Engineer: A glutamate on a target loop sits among three arginines of our 89-residue minibinder. The target is a cytoplasmic protein from Eubacteriales, possibly one domain of it.

Target sequence: MKIKDLLPIGSIVRLQNGQKRLMITGVLQSKEDELDKQYDYLGILYPEGHIGGDFQYLFNHEDIDEIVFRGYEDQERQVFLNKLVGLYHQ

Starting binder: DDDDDDYSVVNPILWIDGKLVIFKFKVDGDTLTISMNVFPEDSNDYTTYEFDYDLSAYDEKTKKKLIRKIARYFRDNAEEILAEAEAEQ

Predicted starting complex, target first:
């Protein structure tokens, strides 16, 4: 199910309870103080980019209200996702 | 909780010498388990190395700090940890 549905890094989204757009910069990330909880995405503010640790956001695919732009995809990315499918049983 | 620029985000996905290395973290009561999952260059199969830490001697505040420090140690030393794990096989 959700590994194959992951958006590529570089995608621009807006969350259901947010007005600001985020750019996805990471996948399958955790907080240091909640290591046993994994989020689908790490995002930063669009268009500002990385402006400090207080402006990084962890969220899940179900939290996305709008996909504004789908990021770059190629075979290298597909190879990466294929490895994840086995590890995460998806 | 700390003042790290990454907002205490742990990136569990690393690329080391052509291998994809993915850490999984599990906290079960007083035990921290770190699984290092290693994909060879040309395979979707992986080998798992596990590392367990018994934190039962510590209060909750100290335990949270130790878990964070241990996770950062694995992030910062992943190449050496991988090399040592592979050499023991």
């Amino acid at each position: 199910m959700k590994i194959k549905d992951l958006l590529p890094i570089g995608s621009i989204v807006r969350l259901q309870n947010g007005q600001k757009r985020l750019m996805i910069t990471g996948v399958l990330q955790s907080k240091e103080d909640e290591l046993d909880k994994q989020y689908d995405y790490l995002g930063i503010l669009y268009p500002e980019g990385h402006i400090g640790g207080d402006f990084q956001y962890l969220f899940n695919h179900e939290d996305i209200d709008e996909i504004v732009f789908r990021g770059y995809e190629d075979q290298e990315r597909q190879v990466f996702l294929n490895k994840l499918v086995g590890l995460y049983h998806q | 909780d700390d003042d790290d620029d990454d907002y205490s985000v742990v990136n569990p996905i690393l690329w080391i010498d052509g291998k994809l290395v993915i850490f999984k973290f599990k906290v079960d009561g007083d035990t921290l388990t770190i699984s290092m999952n290693v994909f060879p260059e040309d395979s979707n199969d992986y080998t798992t190395y596990e590392f367990d830490y018994d934190l039962s001697a510590y209060d909750e505040k100290t335990k949270k700090k130790l878990i964070r420090k241990i996770a950062r140690y694995f992030r910062d030393n992943a190449e050496e940890i991988l090399a040592e794990a592979e050499a023991e096989q």

Analyst: That is target Glu32, which shares its loop with Leu35. The binder also covers a target helix bearing Phe80, Lys83, Leu87 and Tyr88. Every structure and binding effect here is computed rather than measured.

Engineer: Do p.Phe39Met, p.Pro40Gln and p.Arg68Asn weaken the starting binder?

Analyst: Yes, predicted binding is weaker. Binder Met39 adds target Gly86 to its contacts, while Asn68 and the Gln40 backbone hydrogen-bond to target Glu32 and Lys83, respectively. Packing lost at binder Asn44 and Ala71 may outweigh those gains. The start remains the current lead.

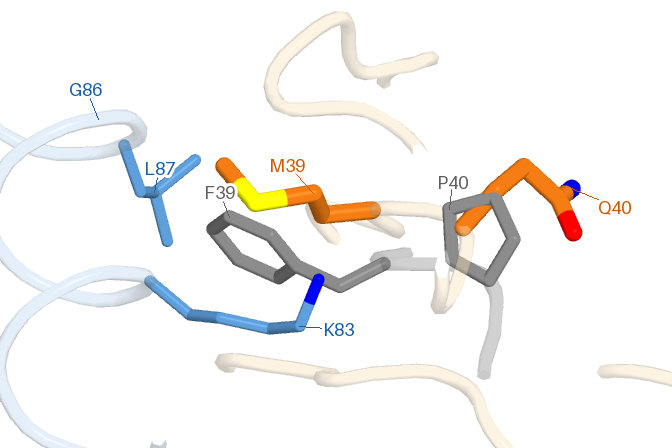
Edits p.Phe39Met and p.Pro40Gln by target Lys83, Gly86 and Leu87, with old side chains gray, new ones orange and target residues blue. In every panel, a dashed line is a polar contact in that particular model; only those that persist from model to model count as bonds in the text.

Engineer: With p.Lys24Ser, p.Phe25Leu and p.Asn44Asp, does the binder hold on differently?

Analyst: Yes, its modelled hold loosens. Binder Lys24 lies against target Leu87 and Tyr88 and hydrogen-bonds to the Leu87 backbone; the short serine does neither. Binder Leu25 still meets target Leu35, but Asp44 only grazes the target helix.

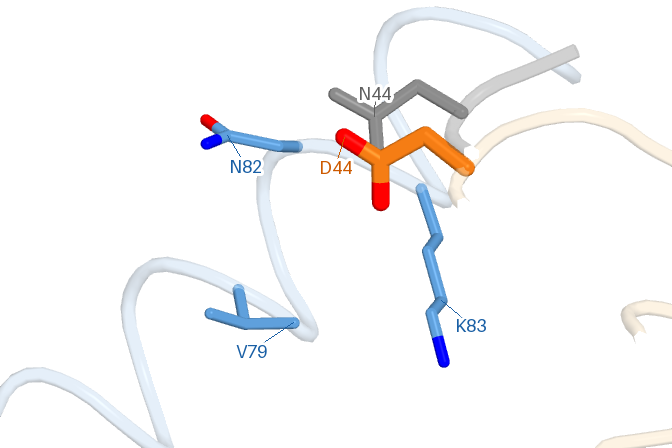
Edit p.Asn44Asp by target Val79, Asn82 and Lys83.

Engineer: Might p.Asp2Gln with p.Tyr7Leu weaken binding?

Analyst: Not weaker, just equivalent in the prediction, so neither is kept. Binder position 2 has no lasting contact either way. Leu7 gives up the tyrosine's packing against target Gly53 and Asp54, suggesting that contact matters little.

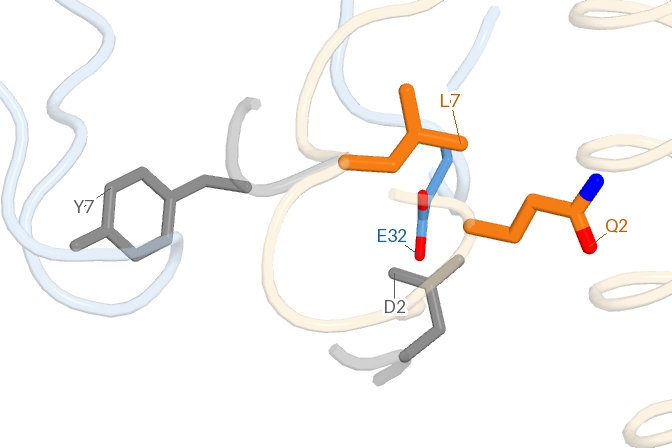
Edits p.Tyr7Leu and p.Asp2Gln with target Glu32, the old binder overlaid on the new pose.

Engineer: Tell me whether p.Val9Ile with p.Tyr46Trp gains or loses affinity.

Analyst: It gains predicted affinity and becomes the current lead. Binder Ile9 keeps target Leu42 and adds Gln29, Gln56 and Leu58. Binder Trp46 spreads from target Leu87 onto Gly86. Both larger side chains plausibly bury more surface, though this trial cannot separate their contributions.

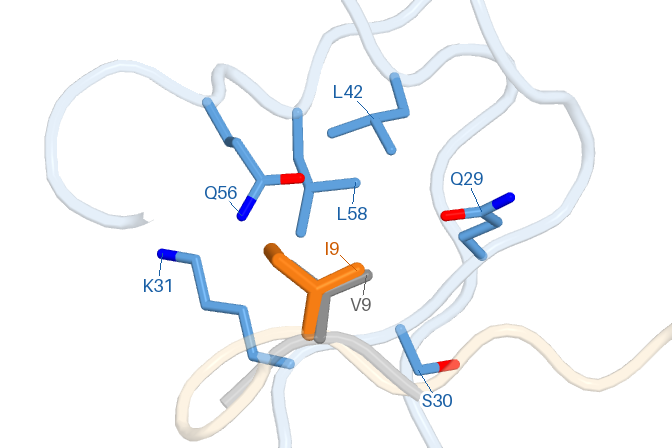
Edit p.Val9Ile among target Gln29, Leu42, Gln56 and Leu58.

Engineer: What's the verdict on p.Ile22Glu, p.Pro40Lys and p.Arg75Glu?

Analyst: Unfavorable: weaker computed binding. Binder Glu22 gains a hydrogen bond to target Tyr88, but binder Lys24 loses its grip on target Leu87 and Tyr88. A carboxylate may suit this hydrophobic patch poorly. Binder Lys40 and Glu75 lose their predecessors' marginal contacts.

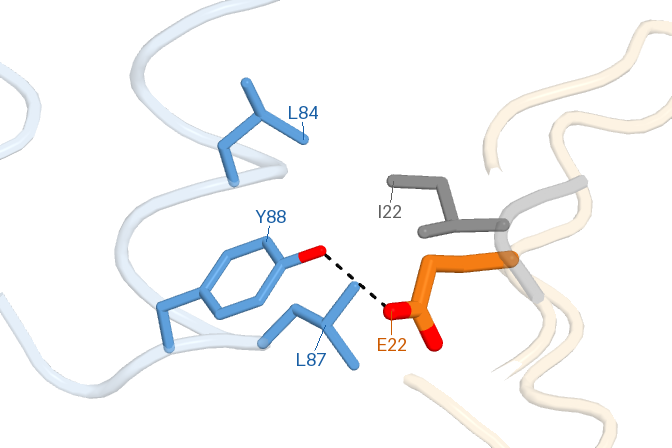
Edit p.Ile22Glu by target Leu84, Leu87 and Tyr88.

Engineer: Do p.Val10Leu and p.Pro12Arg make a weaker binder?

Analyst: No, a stronger one by prediction, and both join the current lead. Binder Leu10 keeps valine's backbone hydrogen bond to target Ser30 and its packing against Glu32 and Leu35. Where proline only packs, binder Arg12 hydrogen-bonds to target Ser30, Gln38 and the Leu35 backbone. Its reach and multiple donors may help, though neither edit is isolated.

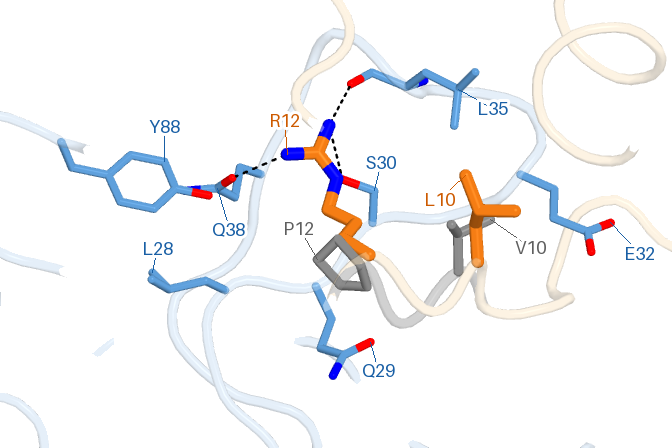
Edits p.Val10Leu and p.Pro12Arg by target Ser30, Glu32, Leu35 and Gln38.

Engineer: If we swap in p.Leu10Glu, p.Ile67Val and p.Ala71Val, does the hold change?

Analyst: Yes, the predicted hold is far weaker. Binder Glu10 brings negative charge close to target Glu32, probably repelling it. Binder Val71 still meets target Leu35, which the shortened Val67 scarcely reaches.

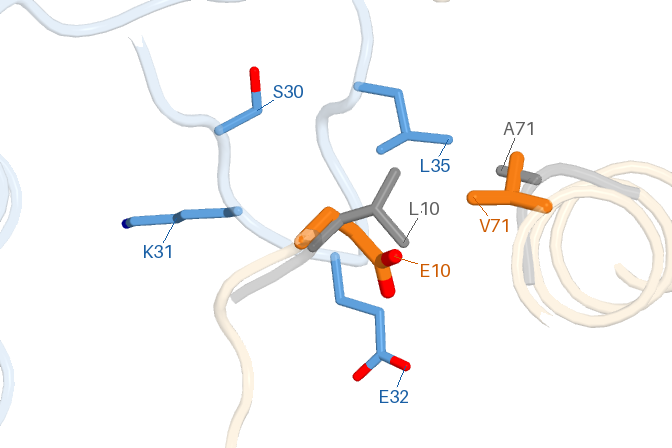
Edits p.Leu10Glu and p.Ala71Val by target Glu32 and Leu35.

Engineer: I wonder whether p.Phe25Thr, p.Ser43Pro and p.Arg75Gln weaken binding.

Analyst: Yes, greatly, in the model. Binder Thr25 only brushes target Leu35, where phenylalanine's ring rests, and binder Gln75 loses the salt bridge to target Glu32. Either loss could matter more than the faint touch on target Lys83 that binder Pro43 gives up.

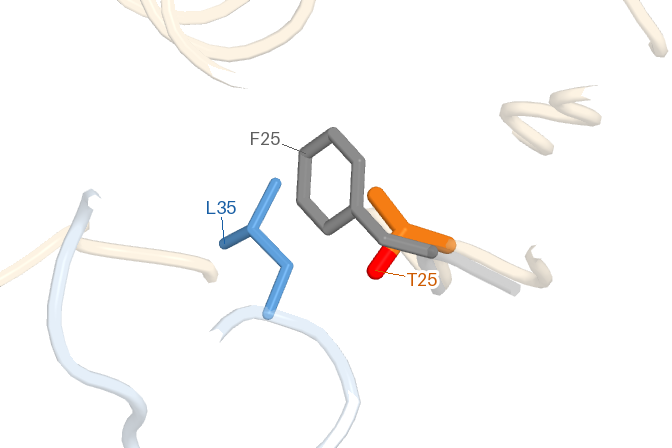
Edit p.Phe25Thr beside target Leu35.

Engineer: Does affinity rise or fall with p.Asp6Glu and p.Leu20Tyr?

Analyst: Predicted affinity falls. Binder Glu6 avoids aspartate's close approach to the like-charged target Asp33, and binder Tyr20 keeps target Phe80 while adding Lys83. These contacts don't explain the decline.

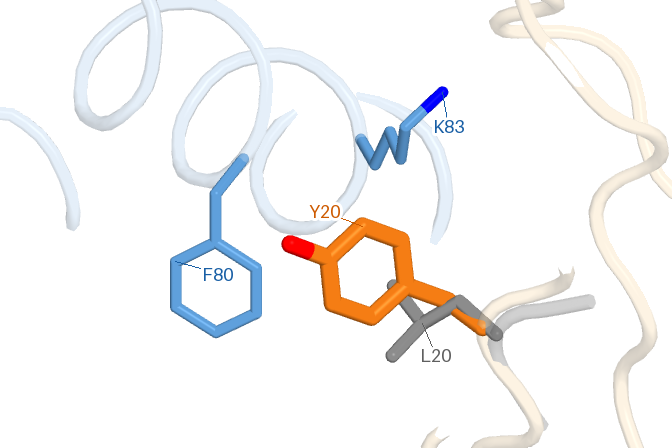
Edit p.Leu20Tyr by target Phe80 and Lys83.

Engineer: What's the binding verdict on p.Ser8Gly with p.Lys24Met?

Analyst: Indifferent: no real predicted change, so the current lead stays. Binder Gly8 loses packing against target Glu32 but keeps their backbone hydrogen bond. Binder Met24 loses lysine's hydrogen bond yet still lies along target Leu87 and Tyr88, hinting that length matters more than charge here.

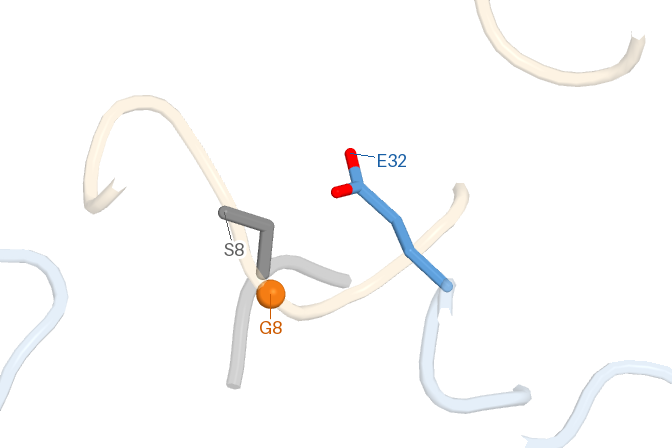
Edit p.Ser8Gly beside target Glu32.

Engineer: Do p.Leu10Ala, p.Phe25Met and p.Phe39Leu make the binder weaker?

Analyst: Yes, far weaker by prediction. Binder Ala10 no longer reaches target Leu35, although Met25 does, and binder Leu39 loses target Leu87. Thinning both hydrophobic patches at once may be the cost.

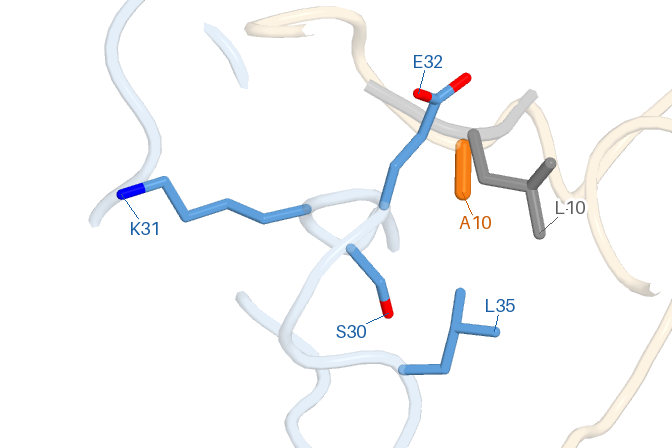
Edit p.Leu10Ala by target Ser30, Glu32 and Leu35.

Engineer: With p.Leu10Glu and p.Arg72Tyr, is the hold any different?

Analyst: Yes, it loses much of its modelled hold. Binder Glu10 again approaches target Glu32, while binder Tyr72 replaces a salt bridge to that glutamate with a hydrogen bond. Both edits plausibly worsen the charge match.

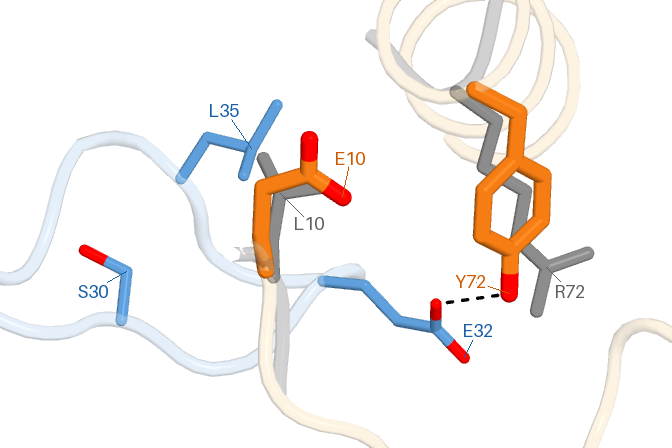
Edits p.Leu10Glu and p.Arg72Tyr by target Ser30, Glu32 and Leu35.

Engineer: Might p.Tyr7Asp with p.Leu10Ile give a weaker binder?

Analyst: Just an equivalent one, as computed, and neither edit is kept. Binder position 7 has no stable contact before or after. Ile10 preserves leucine's contacts with target Ser30, Glu32 and Leu35, as suits a similar hydrophobic side chain.

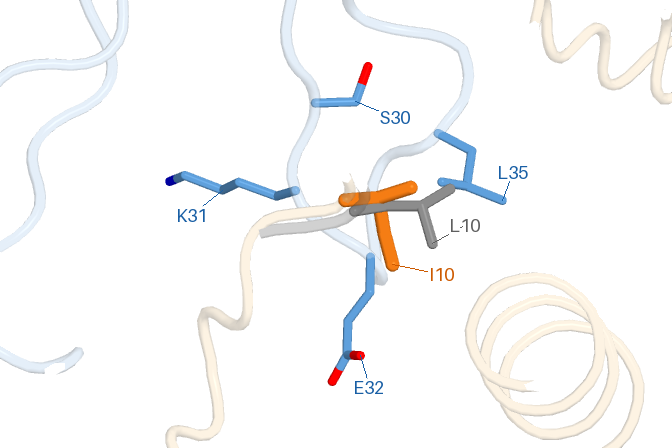
Edit p.Leu10Ile by target Ser30, Glu32 and Leu35.

Engineer: Tell me whether p.Ser8Asp, p.Leu10Asp and p.Arg12Phe gain or lose affinity.

Analyst: They lose a great deal of predicted affinity. Both new aspartates sit near target Glu32, suggesting repulsion. Binder Phe12 rests against target Leu35, but its ring cannot replace arginine's hydrogen bonds.

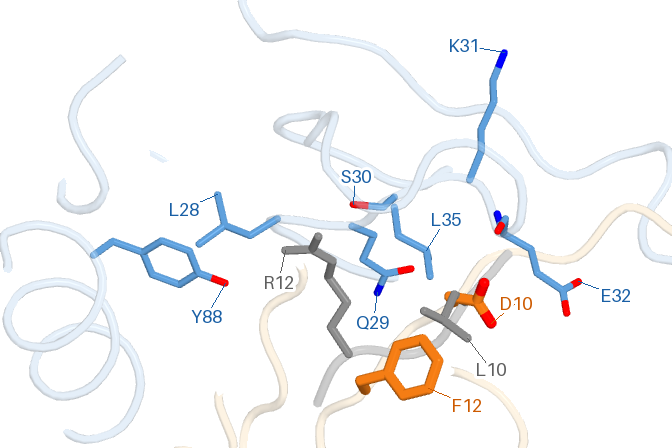
Edits p.Leu10Asp and p.Arg12Phe by target Ser30, Glu32 and Leu35.

Engineer: What's the verdict on p.Leu10Lys with p.Phe39Tyr?

Analyst: Very unfavorable: much weaker expected binding. In the current lead, binder Leu10 meets target Glu32 and Leu35, and binder Phe39 meets target Lys83 and Leu87. The variant cannot be placed reliably on the target, so its contacts offer no explanation.

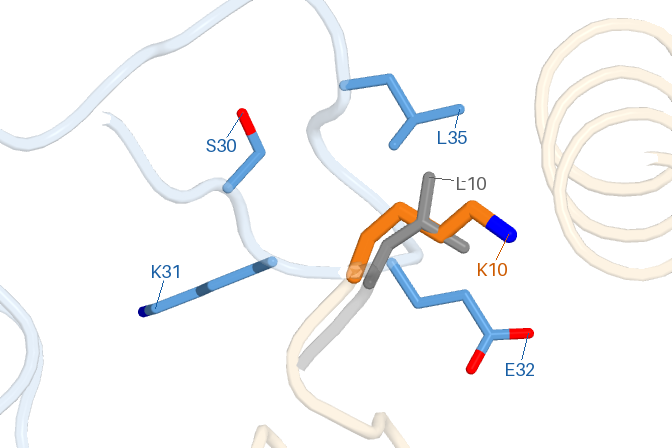
Edit p.Leu10Lys with target Ser30, Glu32 and Leu35.

Engineer: Do p.Leu10Ala, p.Asn44Asp and p.Arg68Met weaken the binder?

Analyst: No, predicted binding is about unchanged, and the current lead stays. Binder Ala10 again loses target Leu35, Asp44 remains peripheral, and Met68 keeps target Glu32 while adding Asp33. Either that compensates, or the earlier alanine trial suffers largely from its other edits.

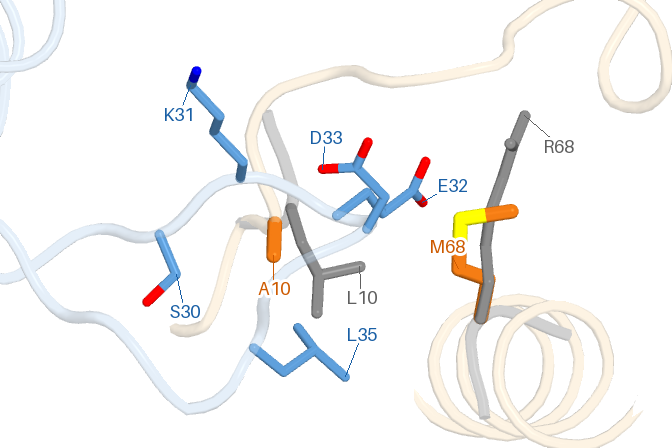
Edits p.Leu10Ala and p.Arg68Met by target Glu32, Asp33 and Leu35.

Engineer: If we swap in p.Lys24Val and p.Asn37Val, does it hold differently?

Analyst: Yes, the computed hold weakens. Binder Val37 keeps target Leu87, but binder Val24 loses it and only skims target Tyr88. Binder Phe39 also leaves target Leu87. Like serine, valine seems too short for position 24.

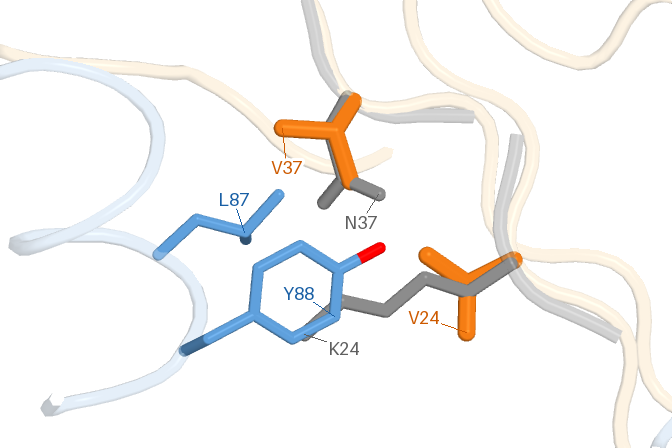
Edits p.Lys24Val and p.Asn37Val by target Leu87 and Tyr88.

Engineer: I wonder whether p.Asn11Tyr with p.Arg68Glu weakens binding.

Analyst: Yes, it is predicted to. Binder Tyr11 gains a hydrogen bond to target Gln56, but binder Glu68 lies against target Glu32 and Asp33. Placing an acid there, where arginine or neutral methionine appears acceptable, may outweigh the new bond.

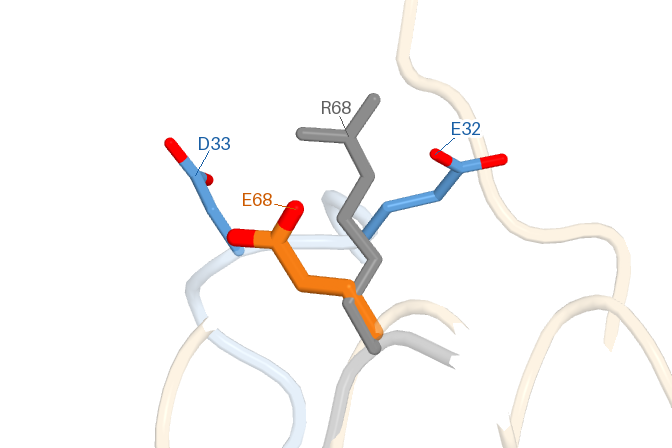
Edit p.Arg68Glu by target Glu32 and Asp33.

Engineer: Do p.Ser8Gly, p.Trp15Val and p.Val27Ile gain or lose affinity?

Analyst: They gain predicted affinity, and all enter the current lead. Binder Ile27 newly reaches target Asp36, binder Gly8 keeps its backbone bond to target Glu32, and position 15 has no lasting target contact either way. The added packing may help, but no edit is isolated.

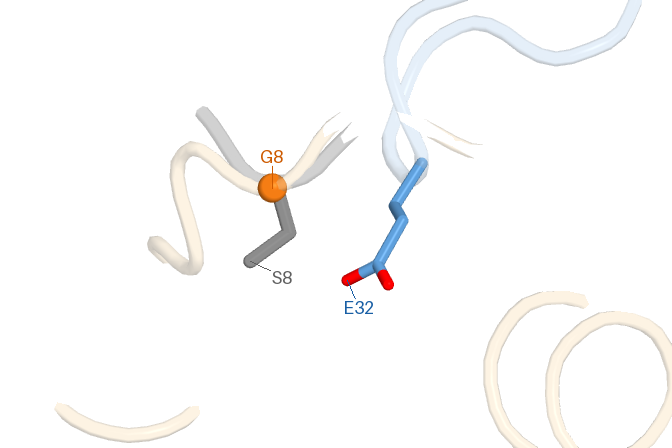
Edit p.Ser8Gly next to target Glu32.

Engineer: Which design is best overall?

Analyst: That one, carrying p.Ser8Gly, p.Val9Ile, p.Val10Leu, p.Pro12Arg, p.Trp15Val, p.Val27Ile and p.Tyr46Trp. It is predicted to bind far better than the start, with a confidently modelled interface.

Final binder: DDDDDDYGILNRILVIDGKLVIFKFKIDGDTLTISMNVFPEDSNDWTTYEFDYDLSAYDEKTKKKLIRKIARYFRDNAEEILAEAEAEQ

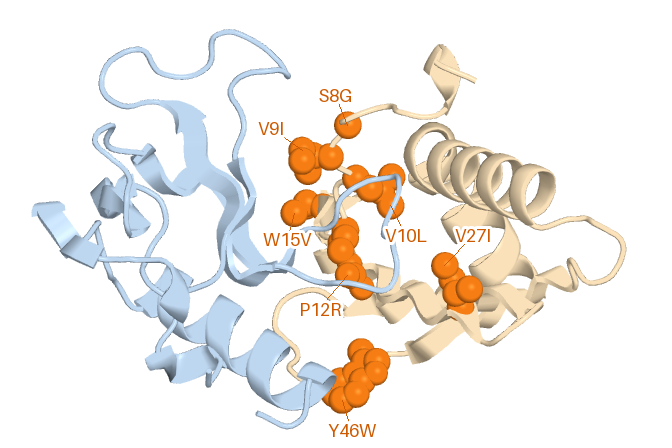
The final complex, target pale blue and binder pale orange, with side chains changed from the start as orange spheres.

Engineer: What does this target want from a binder?

Analyst: The predictions favor a binder loop whose backbone at positions 8 and 10 pairs with target Glu32 and Ser30. That loop does best with isoleucine at 9, leucine or isoleucine at 10, and a hydrogen-bonding arginine at 12. Binder Phe25 and Ile67 cover target Leu35, binder Ile27 reaches target Asp36, and binder Arg72 and Arg75 counter the charge of target Glu32.

Around target Leu87 and Tyr88, they favor broad packing from the binder: hydrophobic Ile22, aromatic Phe39 and Trp46, and a long lysine or methionine at 24.

They disfavor acids near target Glu32, especially at binder position 10, where lysine also features in a much poorer design. Short side chains at 24 and smaller replacements for Phe25 also look best avoided. Because the edits come in groups, each of these preferences remains an inference.